How does a small helical protein meet a surface where nonpolar side chains lie among polar groups and charges, spread over helices, strands and loops? That is the problem posed by this site on a probable chorismate pyruvate-lyase from Vibrio. All the structures and binding outcomes described here come from computation, and none is measured.

Target sequence: MDLTISPYLSVLNQINWQDVNSFNFPDLWVKQWLSEQGSLSELMKKHCQALSVTLLRNDWLVDPQMTKDERVLLHNPDRCFLRQVVLSGDASPWVIGHTLIPQATFQSASCDFSTLEDKPIGELVFRMSNVIRDELQVARVTSVQGVFWARRSRLWIGDYPLLVTELFLPDSPVYR

Starting minibinder, 74 residues: SEAKRRQHEFEWEYPHYLIYLALAGRQGDEEGFNDAVRRAEEIFREYPEEGKPYRAAYEKGKARLYRKLKEAQQ

Predicted complex (target, then binder):
Amino acid sequence: MDLTISPYLSVLNQINWQDVNSFNFPDLWVKQWLSEQGSLSELMKKHCQALSVTLLRNDWLVDPQMTKDERVLLHNPDRCFLRQVVLSGDASPWVIGHTLIPQATFQSASCDFSTLEDKPIGELVFRMSNVIRDELQVARVTSVQGVFWARRSRLWIGDYPLLVTELFLPDSPVYR
Amino acid sequence: SEAKRRQHEFEWEYPHYLIYLALAGRQGDEEGFNDAVRRAEEIFREYPEEGKPYRAAYEKGKARLYRKLKEAQQ
């Protein structure tokens, strides 16, 4: 059995995204988690004693390894910065975060994404007064690695977009 | 530094075993669970200083996930 994180990352490329407002959630608990309009990390903190971040990637994409949907949502950027993390509640992996930051967004932001290190990106972005979310999408993903919940949304810092995708890992509270 | 590099190596590998434990637990897969435990112990052995801060949380998480495994097998 391959125990690396790579199989879970490949799930992100196969997701059939659905608009959150037309999705048929199985219950209000799942709806709460997937429809969160604020910081997901703040929601997670309410369900654990300590939230931690493990940084997997924090670097410019060498080849644009973006899906067609991602390119369209981000207005076909020349270069994108990729930040991938594992968000853990009480040392249990709960969420893989996958954030695409176009070069124009990276250069225009009043915050320095390259120095975020081991902090949740939401702590930086949602503290800014000019942040807007749209294109909140969700999915129930079936793969050889299992069945997972996922969400994705576009965040605007002024006129500059970024795309946040979250894959909910098996020990996450969403699977209660 | 060497110490920082070894710490990052442990922190890169360690979450993968917790994810596998959680999957095995949810699926009632005892063989997979035991394999993940064995591999996690190998990582703790290879990175003894780096793993010390994680040992207590690992043991607590493992026990909780083992209970989920047994519930799924019923």

Each design is made from the current lead and ranked against it, with the starting sequence as the first lead.

After the Y20W mutation, does predicted binding to the target go down? No, it stays about level. The mutation enlarges an aromatic side chain in binder helix 1, but neither version can be placed reliably on the target, so there are no contacts to compare. Y20 stays.

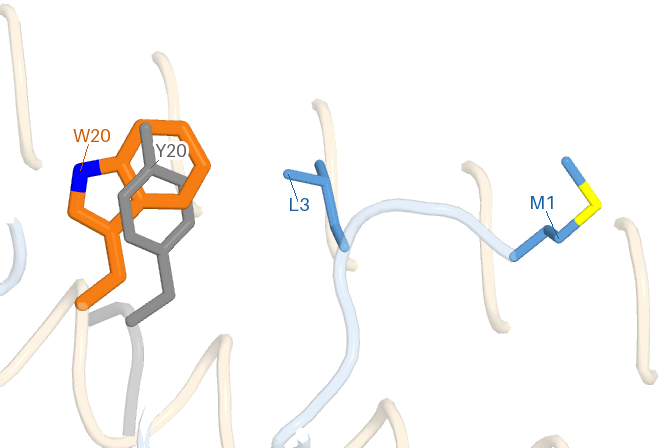
Y20W near target M1 and L3, with the old side chain in gray, the new one in orange and target residues in blue. Only one of the repeated predictions is pictured each time, with dashes for its possible hydrogen bonds; the description keeps to bonds found in a majority of the models.

Does A22T impair binding to the target? Yes, binding is predicted to be impaired. Threonine branches close to the backbone and generally suits a helix less well than alanine, which may matter here in helix 1. With both complexes uncertain, contacts cannot settle the cause, and A22 is retained.

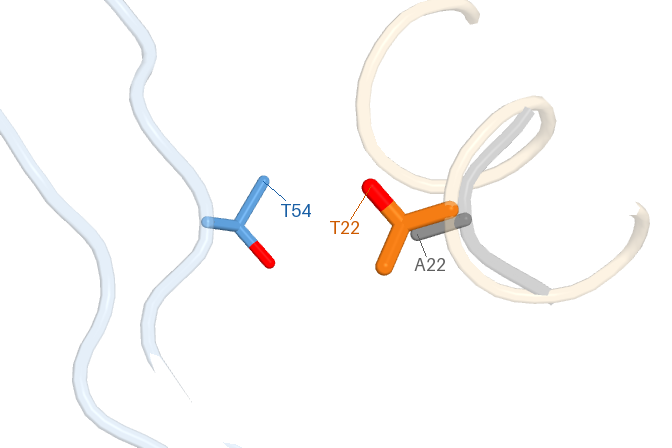
A22T near target T54, with the old binder laid onto the new pose.

Would you keep the R64K variant or drop it? Drop it; modelled binding suffers. This helix 3 mutation preserves the positive charge but trades a broad guanidinium group for a compact amine. Neither design has a dependable pose, so the loss cannot be traced to a target partner.

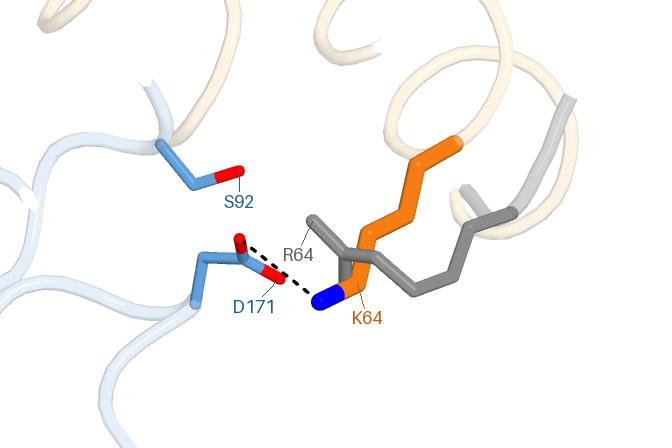
R64K with target S92 and D171.

Does the Y17A mutation make this a weaker binder? Not weaker; stronger, in fact, by prediction, and it becomes the current lead. The binder now takes a well-defined position, although A17, in helix 1, makes no consistent contact with the target. A plausible inference is that the bulky tyrosine gets in the way, while alanine supports the helix and lets its neighbors reach the surface.

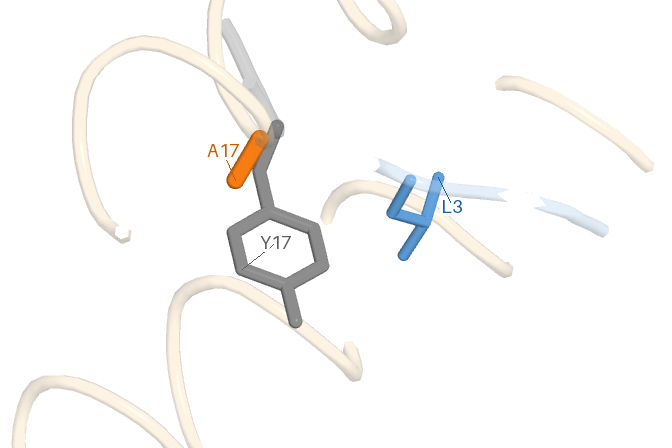
Y17A with target L3.

If L23E were made, would you call the result a stronger or weaker binder? Far weaker, as computed. In the current lead, L23 of helix 1 rests against target Y8 and P170; with glutamate, the binder no longer settles into a reliable pose. Putting a carboxylate against those rings probably costs it water without offering a compensating charge. L23 stays.

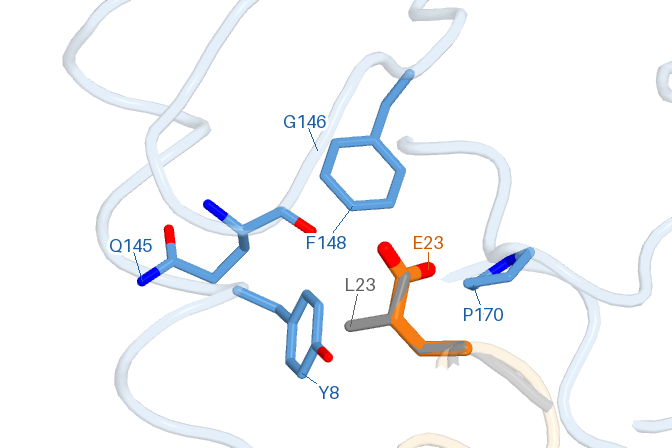
L23E laid onto the earlier design's pose, with target Y8, Q145, G146, F148 and P170.

After the L23Q mutation, does binding go down? Yes, predicted binding falls sharply, and leucine is again kept. Its packing against target Y8 and P170 gives way to an uncertain complex. Because glutamine is neutral, charge alone cannot explain both results: this spot seems to disfavor long polar side chains.

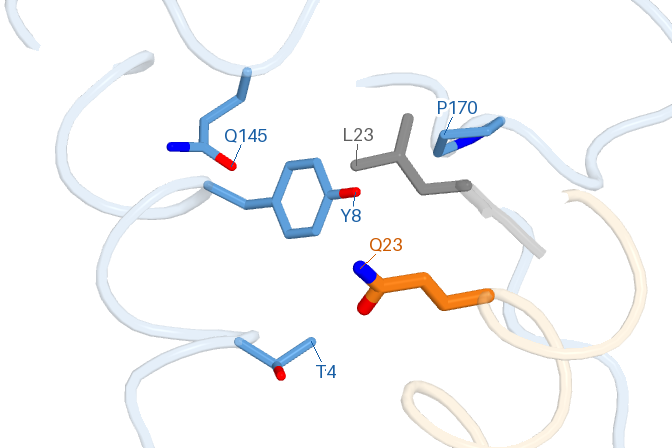
L23Q with target T4, Y8, Q145 and P170.

Does L18K impair binding? Yes, severely in the model, so it is set aside. Binder L18, in helix 1, lies against target P93, whereas the lysine variant has no trustworthy placement. The proline ring offers a nonpolar surface, which likely suits leucine much better than a flexible chain with a charged tip.

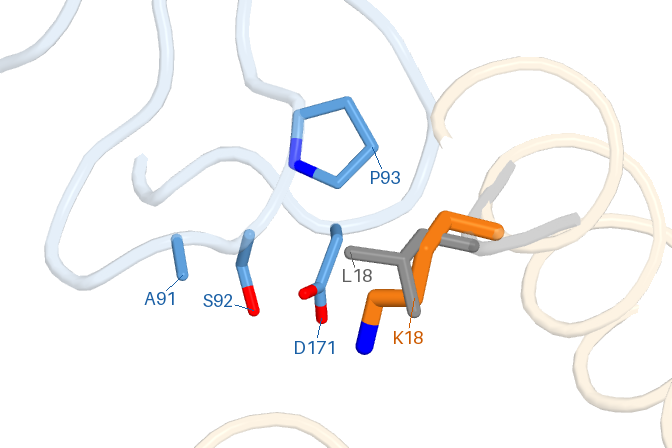
L18K with target A91, S92, P93 and D171.

Would you keep the I19D variant or drop it? Drop it; binding is expected to suffer greatly. From helix 1, I19 nestles among target I5, Y8, P93 and L169, a hydrophobic cluster drawn from distant parts of the sequence. With aspartate, no clear pose emerges. A short, charged side chain presumably both underfills this space and resists burial in it.

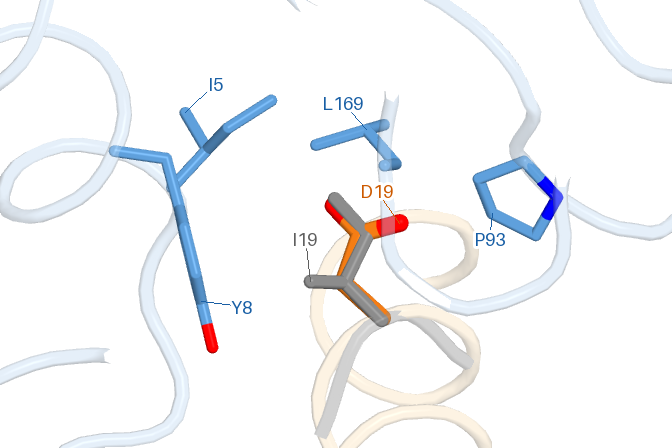
I19D laid onto the earlier design's pose, with target I5, Y8, P93 and L169.

Might the P15I mutation make this a weaker binder? Not weaker; it is predicted to be far stronger, and it becomes the current lead. P15 only grazes target T54 and P93, while I15 packs against both and also reaches target V86. Isoleucine offers more surface and restores the backbone NH that proline lacks, so better packing and a more regular helix 1 may both contribute. Elsewhere, binder Y14 gains contact with target A91, and binder R26 loses its packing against target P170.

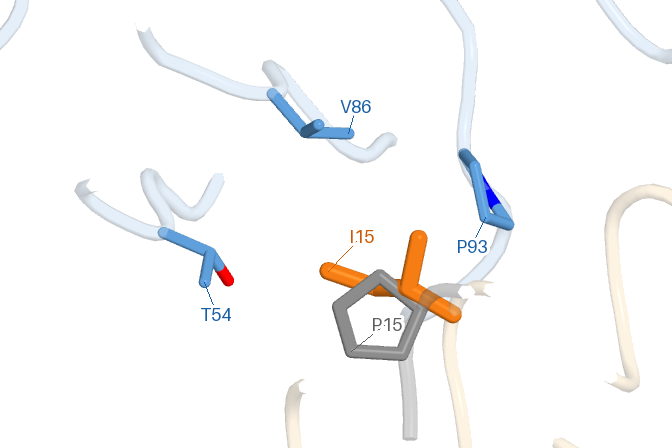
P15I with target T54, V86 and P93.

If R26K were made, would you call the result stronger or weaker? Much weaker, according to the prediction. R26, in helix 1, hydrogen bonds to the backbone of target V147 and leans on target Y175. Lysine merely brushes those residues and target P170. Since the charge is unchanged, arginine's reach and its flat, hydrogen-bonding end appear to be what count. R26 is retained.

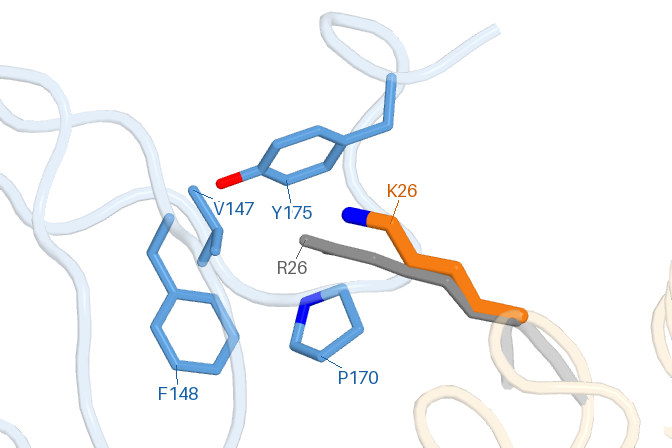
R26K with target V147, F148, P170 and Y175.

After the H16G mutation, does binding go down? No, computed binding goes up instead, making this the current lead. H16, in helix 1, packs against target T4 and I5 and hydrogen bonds to the I5 backbone, whereas glycine only skims target L3, T4 and I5.

Around it, binder A17 gains a backbone-to-backbone hydrogen bond with target L3, and binder E11 and W12 gain packing against target T54 and L9, respectively. Binder Y14 lets go of target A91, and binder L23 of target Q145. Glycine usually destabilizes a helix, but here the missing side chain may let the target's N-terminal segment come closer.

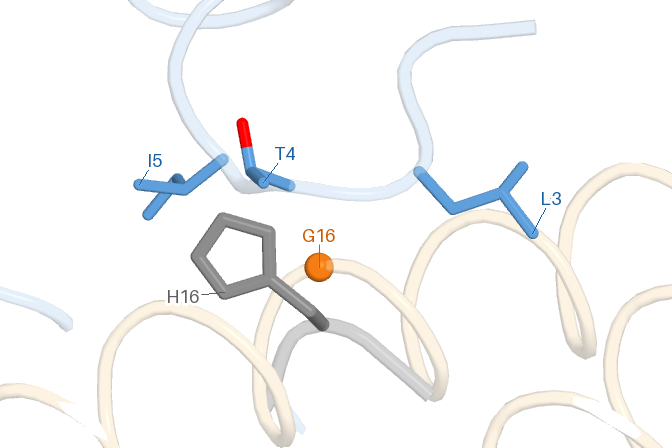
H16G with target L3, T4 and I5.

Does D35E impair binding? No; predicted binding is left about as it was. The extra methylene at this helix 2 position turns a glancing contact with target L3 into packing, while binder A22 loses its packing against target P170. These small shifts may offset each other, and the current lead keeps D35.

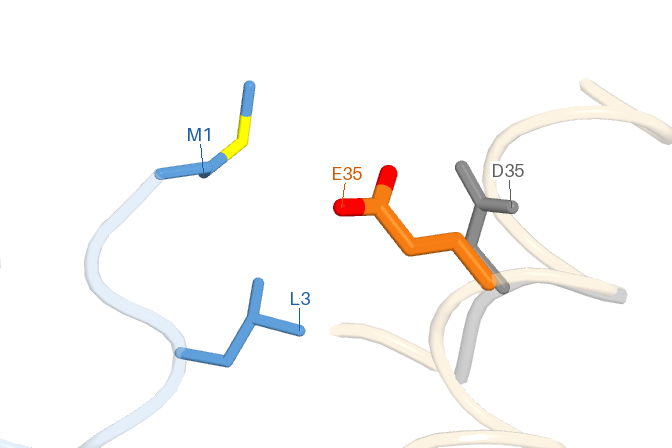
D35E with target M1 and L3.

Would you keep or drop a design combining W12L, D35E and G61T? Keep it; modelled binding improves, and all three mutations enter the current lead. In helix 1, W12 packs against target T4, I5, L9 and L56, while the smaller L12 only lightly meets target T54 and L56. In helix 2, E35 lies against target M1 and L3, where D35 just grazes L3. In helix 3, T61 brushes target S92 and D171, where glycine has no lasting contact.

Binder H8 also gains a hydrogen bond to the backbone of target L55, binder E11 swaps packing for a hydrogen bond with target T54, and binder Y54 meets target A91. A salt bridge from binder K68 to target D171 is lost. Removing tryptophan may let helix 1 reseat, and replacing glycine may steady helix 3, but no single mutation can take the credit. D35E alone makes little difference, and the others are not tested separately.

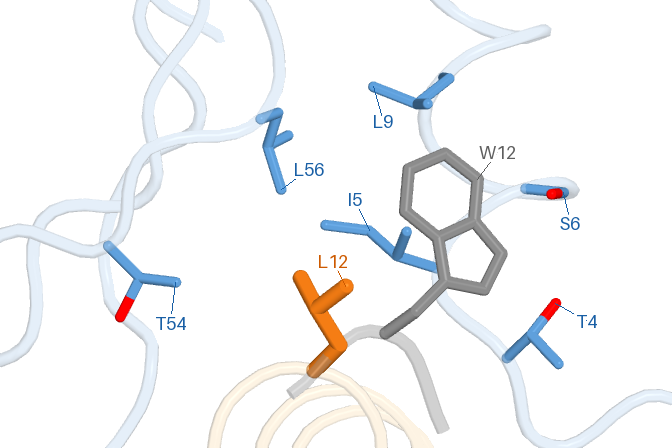
W12L with target T4, I5, S6, L9, T54 and L56.

Does the I15Q mutation make this a weaker binder? Not weaker, just about equivalent in the prediction, so I15 stays. Glutamine preserves the packing of this helix 1 position against target T54, V86 and P93, and adds a hydrogen bond to T54 that may repay the cost of partly burying an amide. The position seems to need enough reach and a normal helical backbone more than strict hydrophobicity.

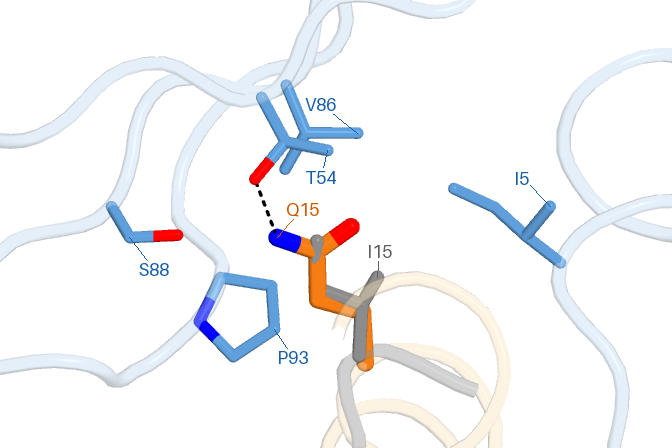
I15Q with target I5, T54, V86, S88 and P93.

If A22M, A57H and R64H were made together, would you call the result stronger or weaker? Far weaker, as modelled, and none is carried forward. In helix 1, M22 keeps alanine's contacts with target P170 and D171 and adds target P93. In helix 3, H57 hydrogen bonds to the backbone of target D90 and packs against target A91, both of which alanine scarcely reaches. H64, however, has no stable target contact, so arginine's salt bridge with target D171 disappears.

Binder L23 gains target Y8, but binder I19 loses target I5 and binder R26 loses target Y175. The missing salt bridge, or larger side chains nudging helix 1 aside, could explain the decline, although this design cannot separate the causes.

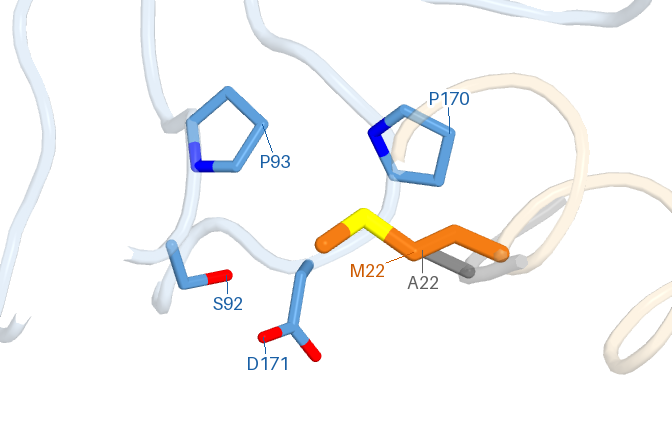
A22M with target S92, P93, P170 and D171.

After the L23A mutation, does binding go down? No, it is predicted to stay roughly level, and the current lead is unchanged. Alanine, like leucine, rests against target P170. Nearby in helix 1, binder Y20 leaves target M1 to pack against target T4 and Y8 and hydrogen bond to the T4 backbone; binder E35 also loses M1. The shift of Y20 may make up for the smaller side chain. Although glutamate and glutamine are tested in an earlier lead, position 23 appears to tolerate shrinking better than added polarity.

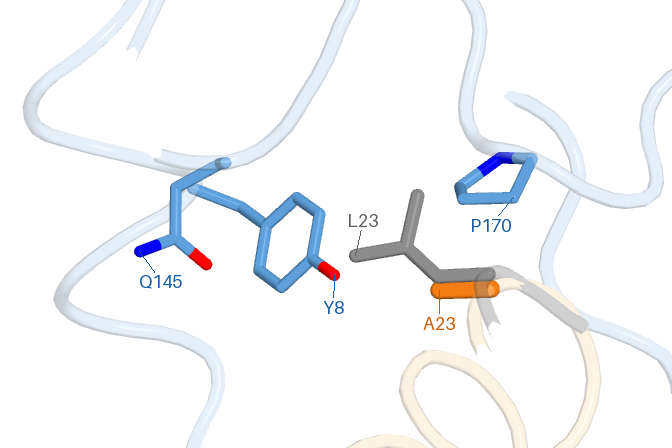
L23A with target Y8, Q145 and P170.

The best design overall carries W12L, P15I, H16G, Y17A, D35E and G61T. It ranks far above the start in predicted binding, and its interface is modelled with confidence.

Final sequence: SEAKRRQHEFELEYIGALIYLALAGRQGDEEGFNEAVRRAEEIFREYPEEGKPYRAAYEKTKARLYRKLKEAQQ

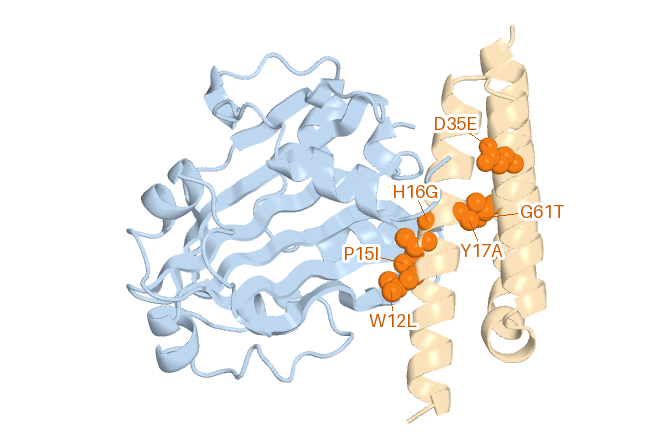
The whole final complex, with the target in pale blue, the binder in pale orange and side chains that differ from the start as orange spheres.

What, then, does this target want from a binder? The predictions favor a largely nonpolar face on helix 1, with binder L18 against target P93 and binder I19 among target I5, Y8, P93, L169 and P170. Binder position 15 does well with isoleucine or glutamine reaching target T54, V86 and P93, and position 23 with leucine or alanine against target P170. Small residues are favored at binder positions 16 and 17, and tentatively at 22.

Around this core, they favor arginine at binder position 26, lying against target P170 and Y175, and at 64, paired with target D171. Hydrogen bonds from binder H8 and E11 to target L55 and T54 accompany the best design, though neither is tested directly. The predictions argue against lysine at binder positions 18, 26 or 64, aspartate at 19, long polar side chains at 23, proline at 15 and tyrosine at 17.